Substitutions in an antibody Fv against an HPr family protein

The target is an HPr family phosphocarrier protein from Eubacteriales: MVTRRIRLETINDVKSFNTKAIHCPYELDLVSGRYKIDGKSIMGIFSLDLSQPIELHLYCEENDPVVKEFDEFAV

The starting Fv is: VH: EVKLLESGPGLVAPSESLSITCTISGFSQTNPIVSWIRQPPGKGLEWLGVIFRNNETSFNSLFKSRLSITRDNSKSQVFLEMDSLQTDDTAMYYCAKNVGDRPAQYWGQGTSVTVSS VL: EIVMTQSPKFMSTSIGDRVNITCKATQNVNKYLTWYQQKPGQSPQALIFLASNRNTGVPARFTGSGSGTDFTLTINNVKSEDLADYFCLQYLPLSQTFGSGTKLEIK

The two are predicted to dock like this:
């Protein structure tokens, strides 16, 4: 499992993230405090408090090339 | 218990604007995700748009140029504005609230809007 | 835009029957589909979320199935209180789309 700290500030950030997430071959979760949601669910993403950075949990190996697809959201 | 109540003008003349207020009670979370849906008489449901927790909005592309959704958190109210009404905008108008990632889980009773000369 | 087409548009059935209502999407919506019931003179009520999960208080005779583009709401052992219009809603993207609706009548 790979973890990254990310920030999704705008509706376009959420759309861009969700587009990459739905095409990702691995499961991925977003975590904010004790809330954990399916990162492929756009309604789930918007249910989180996005005013703060959130944690991406990507269920793949650290060296998988898919990891870099999410680097643009990293903080 | 979560309750939503729509309040609107009832009758609107063609080419005029519509303003509907959704008042939400029985809910502790601030900035709920609220959608607006309408139903023309004897017809199906039509999704109009949504306001998110961060006050960003998304609209049905067919209505985007005529719609505005805003909120006043101090009053627990969400507002739908629609411009340039035509007779085919006659419908029951609903607000609905999400629960987590589940869309439109609580619905108001709706408010009837008739567009007529 | 994702169009959701329901079948049948209209159905007449008897108490105790099994009913299938289908919803077809023009694009893959994964599992992000909700079913609503609207009884006469009432607001819609949510029955099923994520294609197959019943909301609290929804009788077990309501089951949802499918994923991708093809979804089914099944009502087993139809009761008189099931007289309603039924709508699906896809919510994969921000722009949500209701299905065309199915009117269920009880003989």
């Amino acid at each position: 499992m790979v973890t990254r700290r990310i920030r999704l500030e705008t509706i376009n950030d959420v759309k861009s993230f969700n587009t990459k997430a739905i095409h990702c071959p691995y499961e991925l979760d977003l975590v904010s405090g004790r809330y954990k949601i399916d990162g492929k669910s756009i309604m789930g993403i918007f249910s989180l408090d996005l005013s703060q950075p959130i944690e991406l949990h990507l269920y793949c190996e650290e060296n998988d090339p898919v990891v870099k697809e999410f680097d643009e959201f990293a903080v | 218990e979560v309750k939503l109540l729509e309040s609107g003008p009832g009758l609107v003349a063609p080419s005029e604007s519509l303003s509907i207020t959704c008042t939400i009670s029985g809910f502790s979370q601030t900035n709920p995700i609220v959608s607006w849906i309408r139903q023309p008489p004897g017809k199906g449901l039509e999704w109009l748009g949504v306001i998110f927790r961060n006050n960003e909005t998304s609209f049905n592309s067919l209505f985007k140029s005529r719609l505005s959704i805003t909120r006043d958190n101090s009053k627990s109210q969400v507002f739908l504005e629609m411009d340039s009404l035509q007779t085919d905008d006659t419908a029951m108008y609903y607000c609905a609230k999400n629960v987590g990632d589940r869309p439109a889980q609580y619905w108001g009773q709706g408010t009837s809007v008739t567009v007529s000369s | 835009e994702i169009v959701m087409t329901q079948s049948p548009k209209f159905m007449s059935t008897s108490i105790g029957d099994r009913v299938n209502i289908t919803c077809k999407a023009t694009q893959n919506v994964n599992k992000y589909l909700t079913w609503y019931q609207q009884k006469p003179g009432q607001s819609p009520q949510a029955l099923i979320f994520l294609a197959s999960n019943r909301n609290t208080g929804v009788p077990a005779r309501f089951t949802g199935s499918g994923s991708g583009t093809d979804f089914t709401l099944t009502i087993n052992n139809v009761k008189s209180e099931d007289l309603a219009d039924y709508f699906c809603l896809q919510y994969l993207p921000l722009s949500q789309t209701f299905g065309s609706g199915t009117k269920l009548e009880i003989k």

HC and LC mark the binder's heavy and light chains, each numbered sequentially. The site centers on the target's helical Ile11, Ile42, Met43 and Phe46, with Asp38, Ser41 and Ser47 as polar neighbors. Nothing here was assayed: structures and binding effects are all model predictions. Each step is built on and compared with the baseline, the best design so far.

The first step is LC p.Leu92Tyr, in CDR-L3, where leucine grazes target Ile22 and Ile42. By the model's reckoning, the variant is a much weaker binder than the starting design. No reliable pose emerges; the large ring or its hydroxyl may fit poorly beside those isoleucines.

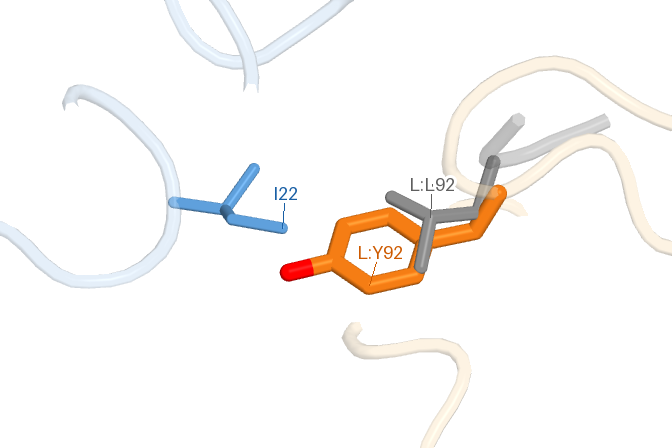
LC p.Leu92Tyr near target Ile22, with the old side chain gray, the new one orange and target residues blue. The close-ups each come from a single predicted structure, whose polar contacts are dashed; only those that persist from model to model count as bonds in the text.

Next is HC p.Asn98Arg + LC p.Tyr32Trp. Asn98, in CDR-H3, brushes target Met43, while Tyr32, in CDR-L1, hydrogen-bonds to target Asp38 and rests against Ser41. Predicted binding drops sharply, and the model cannot place the binder confidently. Both side chains grow and a bonding hydroxyl disappears, so either substitution could be responsible.

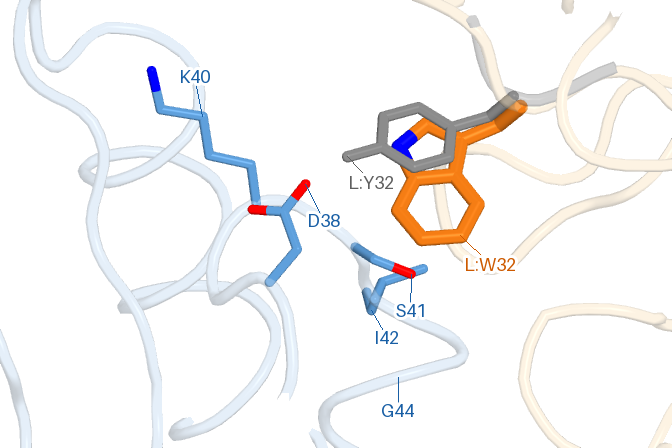
LC p.Tyr32Trp overlaid on the earlier pose, with target Asp38, Lys40, Ser41, Ile42 and Gly44.

LC p.Leu92Thr replaces the same leucine beside target Ile22 and Ile42. This variant is expected to bind less strongly. Threonine keeps no consistent contact, though losing such a faint touch is an incomplete explanation.

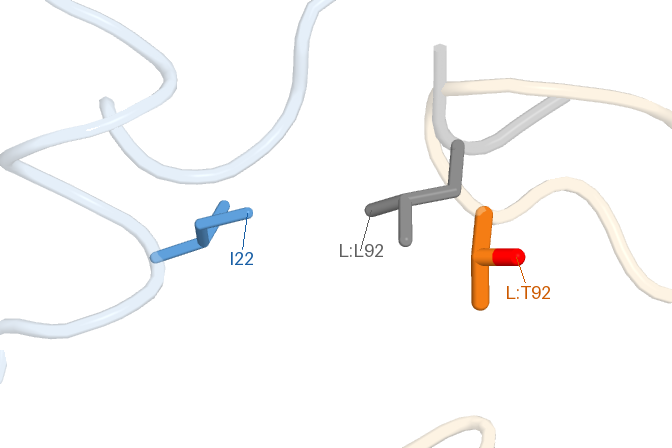
LC p.Leu92Thr with target Ile22.

HC p.Asn98Ser + p.Asp101His alters two CDR-H3 residues at target Met43, which Asn98 skims and Asp101 lies against. The model rates this a far weaker binder, with no dependable pose. Shortening one side chain while trading an acid for a ring may disturb the loop, but the effects cannot be separated.

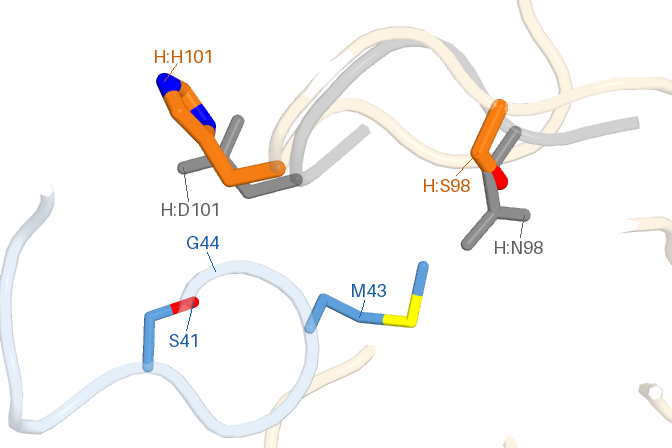
HC p.Asn98Ser + p.Asp101His with target Ser41, Met43 and Gly44.

HC p.Phe52His changes a CDR-H2 ring that sits against target Met43 and Phe46. Computed binding falls steeply, and the pose becomes uncertain. Histidine is smaller and more polar, presumably a poor cover for two hydrophobic side chains.

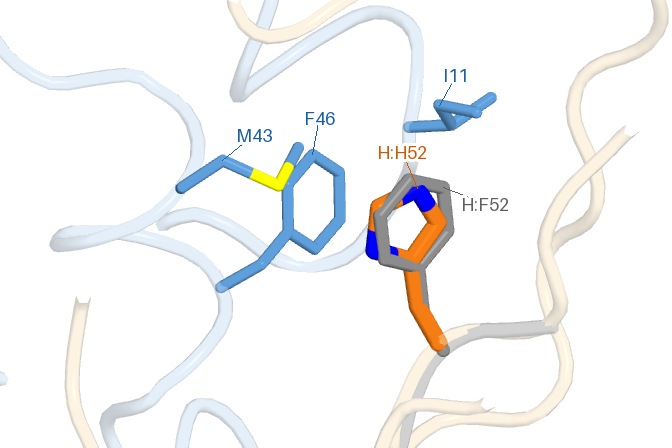
HC p.Phe52His superimposed on the earlier pose, with target Ile11, Met43 and Phe46.

Next door, HC p.Arg53Glu replaces an arginine that hydrogen-bonds to the target's Ser47 backbone and lies along Ser47 and Leu48. The variant probably binds less strongly, according to the model. Glutamate only skims target Phe46, Ser47 and Leu48. It is shorter, cannot donate a side-chain hydrogen bond, and may be unwelcome near target Asp49.

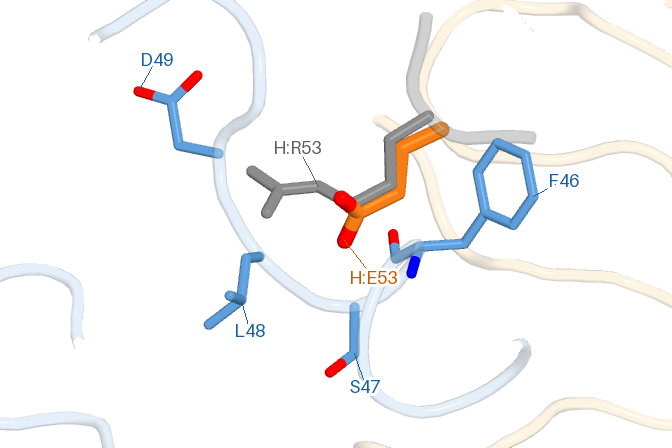
HC p.Arg53Glu with target Phe46, Ser47, Leu48 and Asp49.

HC p.Asp101Glu + LC p.Leu92Gln changes the acid against target Met43 and the leucine near Ile22 and Ile42. By the model's reckoning this is a stronger binder, and it becomes the baseline. Glu101 keeps Met43 and adds a hydrogen bond to target Ser41, while Gln92 has no stable contact. HC Asn54 gains a hydrogen bond to the target's Glu9 backbone, and LC Tyr32 loses its bond to Asp38. Glutamate's extra reach plausibly helps, but neither substitution is tested alone.

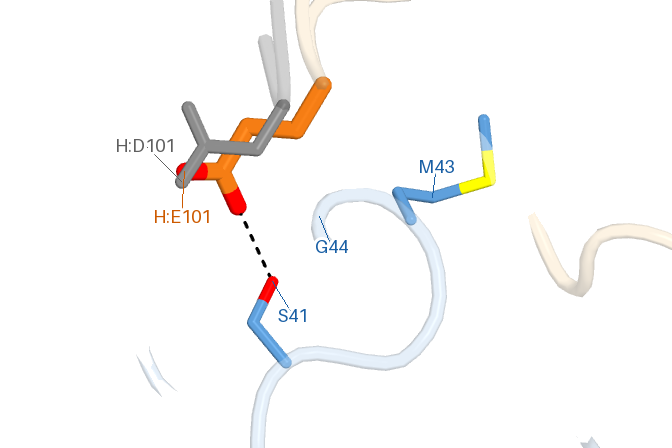
HC p.Asp101Glu with target Ser41, Met43 and Gly44.

LC p.Gln92Phe then replaces that glutamine, which has no lasting hold on the target. Predicted binding drops. The ring settles against target Ile22 and LC Tyr32 regains its Asp38 bond, but HC Arg53 leaves target Leu48 and HC Asn54 loses its Glu9 bond. The heavy-chain losses may outweigh the local gain.

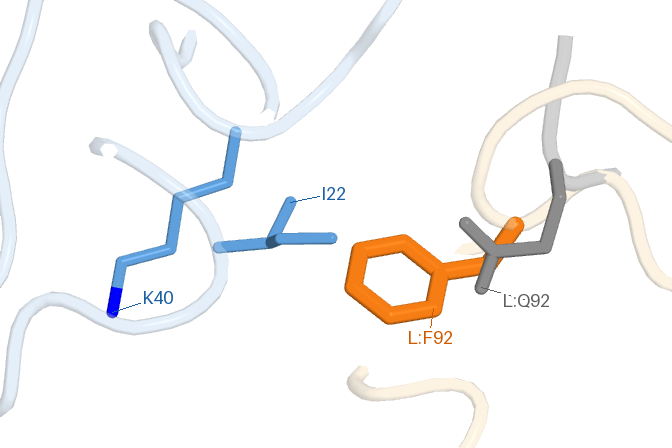
LC p.Gln92Phe with target Ile22 and Lys40, the previous binder overlaid on the new pose.

In HC p.Asn98Arg + LC p.Tyr32Ser, the outgoing asparagine grazes target Met43, and the tyrosine now only brushes Lys40 and Ser41. The variant is expected to bind much less strongly, and no trustworthy pose is found. Both Arg98 variants also remove Tyr32, so crowding by arginine and loss of tyrosine remain equally possible causes.

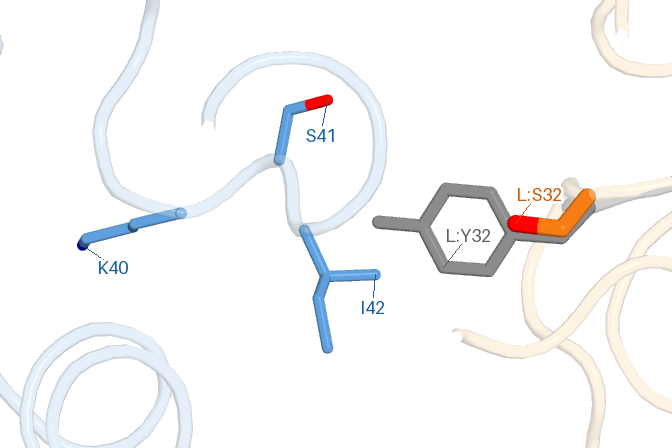
LC p.Tyr32Ser placed on the earlier pose, with target Lys40, Ser41 and Ile42.

LC p.Tyr91Trp enlarges a CDR-L3 ring that presses on target Met43. The model judges it a far weaker binder and settles on no clear pose. Several binder residues converge on this methionine, so there may be no room for an indole.

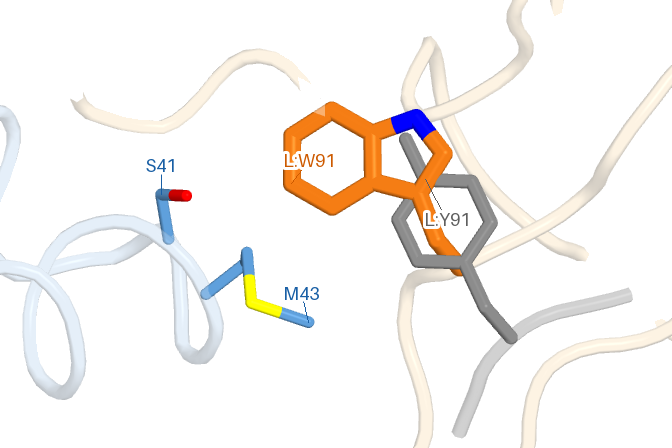
LC p.Tyr91Trp with target Ser41 and Met43.

LC p.Tyr32His + p.Tyr91Phe swaps both tyrosines, the first lightly touching target Lys40 and Ser41, the second against Met43. Modelled binding falls heavily, without a reliable pose. Both hydroxyls go and one ring shrinks, suggesting that aromatic character alone is insufficient in at least one position.

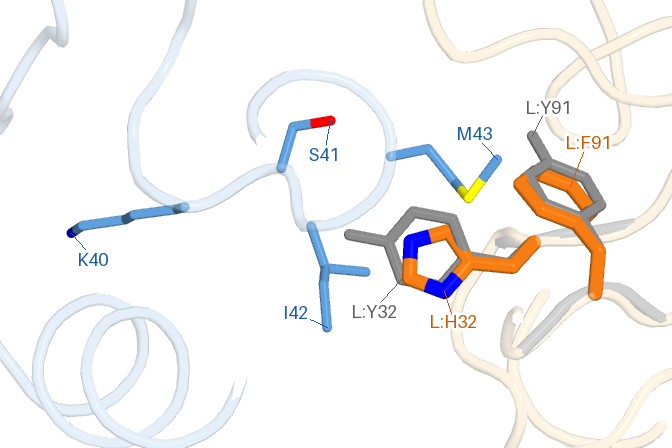
LC p.Tyr32His + p.Tyr91Phe overlaid on the earlier pose, with target Lys40, Ser41, Ile42 and Met43.

LC p.Pro93Asp changes a CDR-L3 proline with no regular target contact. The variant is predicted to bind more strongly and is carried forward. Asp93 merely grazes target Ile42, but HC Glu101 adds contact with Gly44 and LC Tyr32 recovers its Asp38 bond, while HC Arg53 stops packing against Ser47 and Leu48. The benefit looks indirect, perhaps because removing proline lets the loop relax.

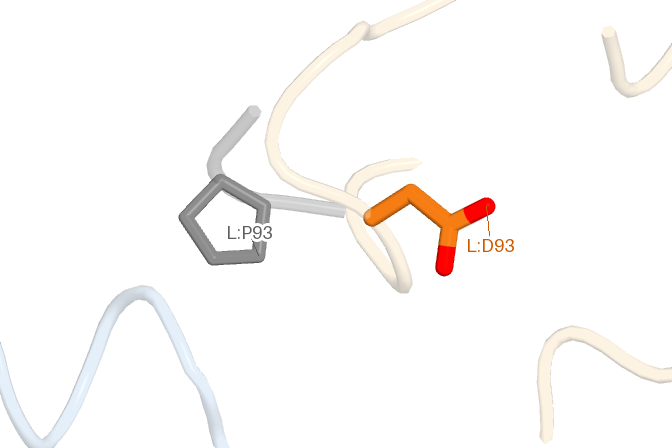
LC p.Pro93Asp with the previous binder overlaid on the new pose and no target residue close enough to draw.

HC p.Pro103Gly replaces a CDR-H3 proline that also makes no consistent contact. By the model's reckoning, this is a weaker binder. Glycine stays clear of the target too, but HC Glu101 loses Met43, Gly44 and its Ser41 hydrogen bond, now just leaning on Ser41 near the like-charged Asp38. This proline probably holds the loop so that the glutamate points usefully.

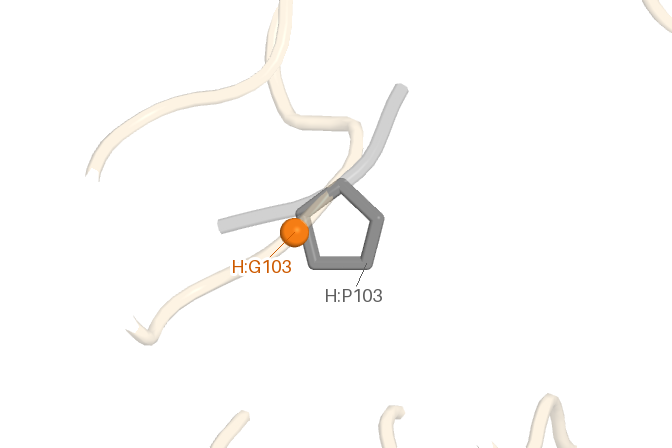
HC p.Pro103Gly, with no target residue close enough to draw.

HC p.Asn98Tyr changes, by itself, the asparagine at the fringe of target Met43. Computed binding drops. Tyrosine does pack against Met43, but HC Phe52 loses a contact with target Ile11 and LC Tyr32 loses its Asp38 bond. The added bulk may nudge the partners out of register.

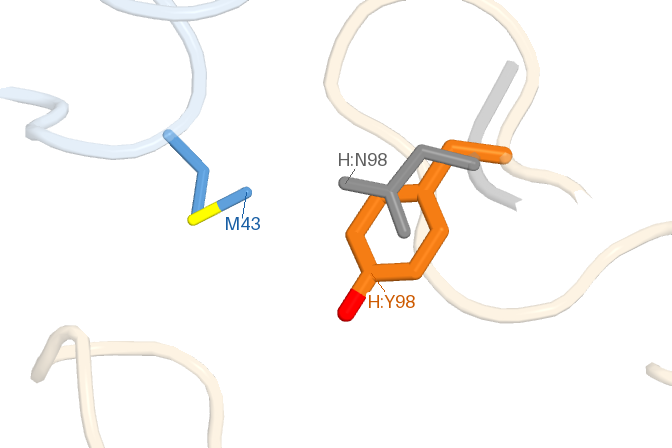
HC p.Asn98Tyr with target Met43.

LC p.Gln92Phe returns, now beside Asp93, where the glutamine lightly touches target Ile22 and Ile42. The model expects this variant to bind more strongly, making it the baseline. Phenylalanine again meets Ile22, while HC Glu101 gives up Gly44 and LC Tyr32 its Asp38 bond. This time HC Asn54 keeps its Glu9 bond. The two backgrounds differ only at LC 93, so replacing that proline probably lets the ring fit at less cost.

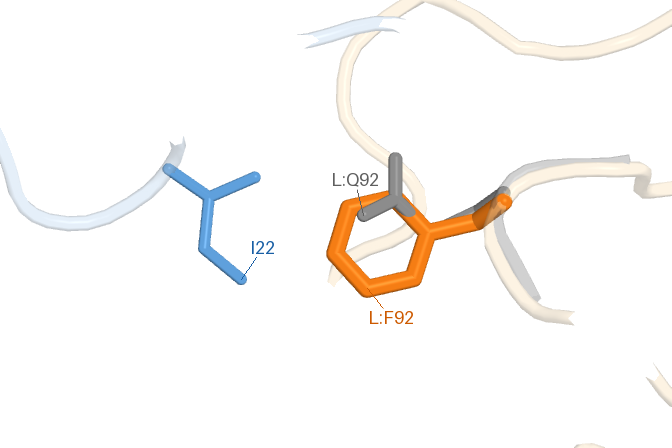
LC p.Gln92Phe with target Ile22.

HC p.Ser58Phe replaces a CDR-H2 serine that skims target Ile11. The model rates it a stronger binder, and it is kept. Phe58 has no persistent target contact and LC Leu94 loses its packing on Ile11, so the contacts do not explain the gain.

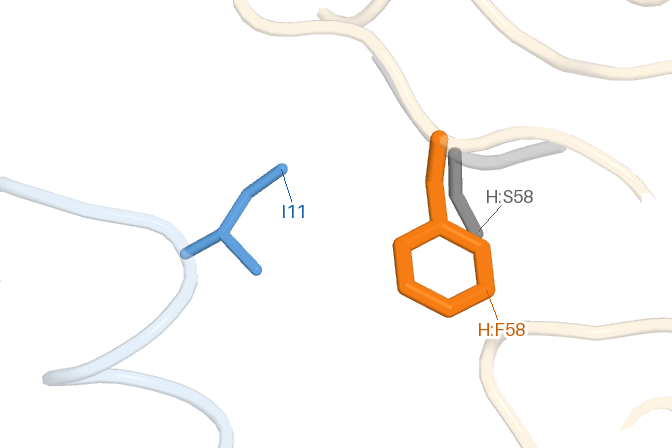
HC p.Ser58Phe with target Ile11.

The best design overall is HC p.Ser58Phe + p.Asp101Glu with LC p.Leu92Phe + p.Pro93Asp. It has a confidently modelled interface and is predicted to bind far better than the start: VH: EVKLLESGPGLVAPSESLSITCTISGFSQTNPIVSWIRQPPGKGLEWLGVIFRNNETFFNSLFKSRLSITRDNSKSQVFLEMDSLQTDDTAMYYCAKNVGERPAQYWGQGTSVTVSS VL: EIVMTQSPKFMSTSIGDRVNITCKATQNVNKYLTWYQQKPGQSPQALIFLASNRNTGVPARFTGSGSGTDFTLTINNVKSEDLADYFCLQYFDLSQTFGSGTKLEIK

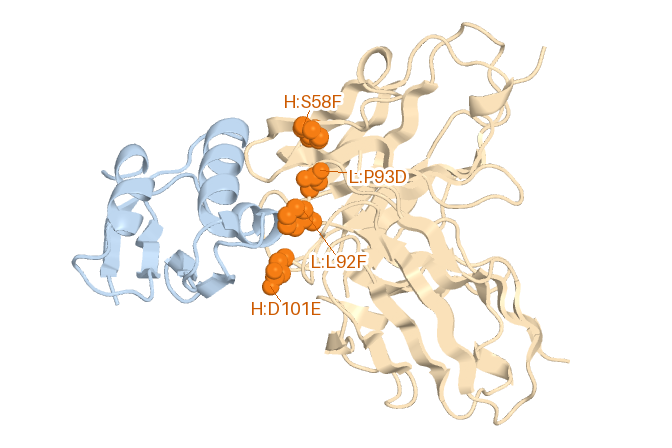
The final complex, with the target pale blue, the binder pale orange and side chains that differ from the start as orange spheres.

For this target, the predictions favor a closely fitted hydrophobic center. HC Phe52 covers target Ile11, Met43 and Phe46, helped by HC Ile33 on Phe46, LC Tyr91 on Met43, and LC Leu94 on Lys15, Ile42 and Phe46. Around it they favor polar side chains with reach: HC Glu101 bonding to target Ser41, and HC Arg53, Asn54 and Glu56 bonding to the backbone at Ser47, Glu9 and Ile11, respectively. LC Tyr32 ends up bonded to the Ser41 backbone, and its Asp38 bond appears dispensable.

The predictions also favor keeping HC Pro103 and Asn98, choosing phenylalanine at LC 92 once Asp93 is present, and using phenylalanine at HC 58 for reasons that remain unclear. They disfavor histidine at HC 52, glutamate at HC 53, extra bulk around target Met43, and tyrosine or threonine at LC 92 in the starting background. Every replacement of LC Tyr32 fares badly too, though always alongside another substitution.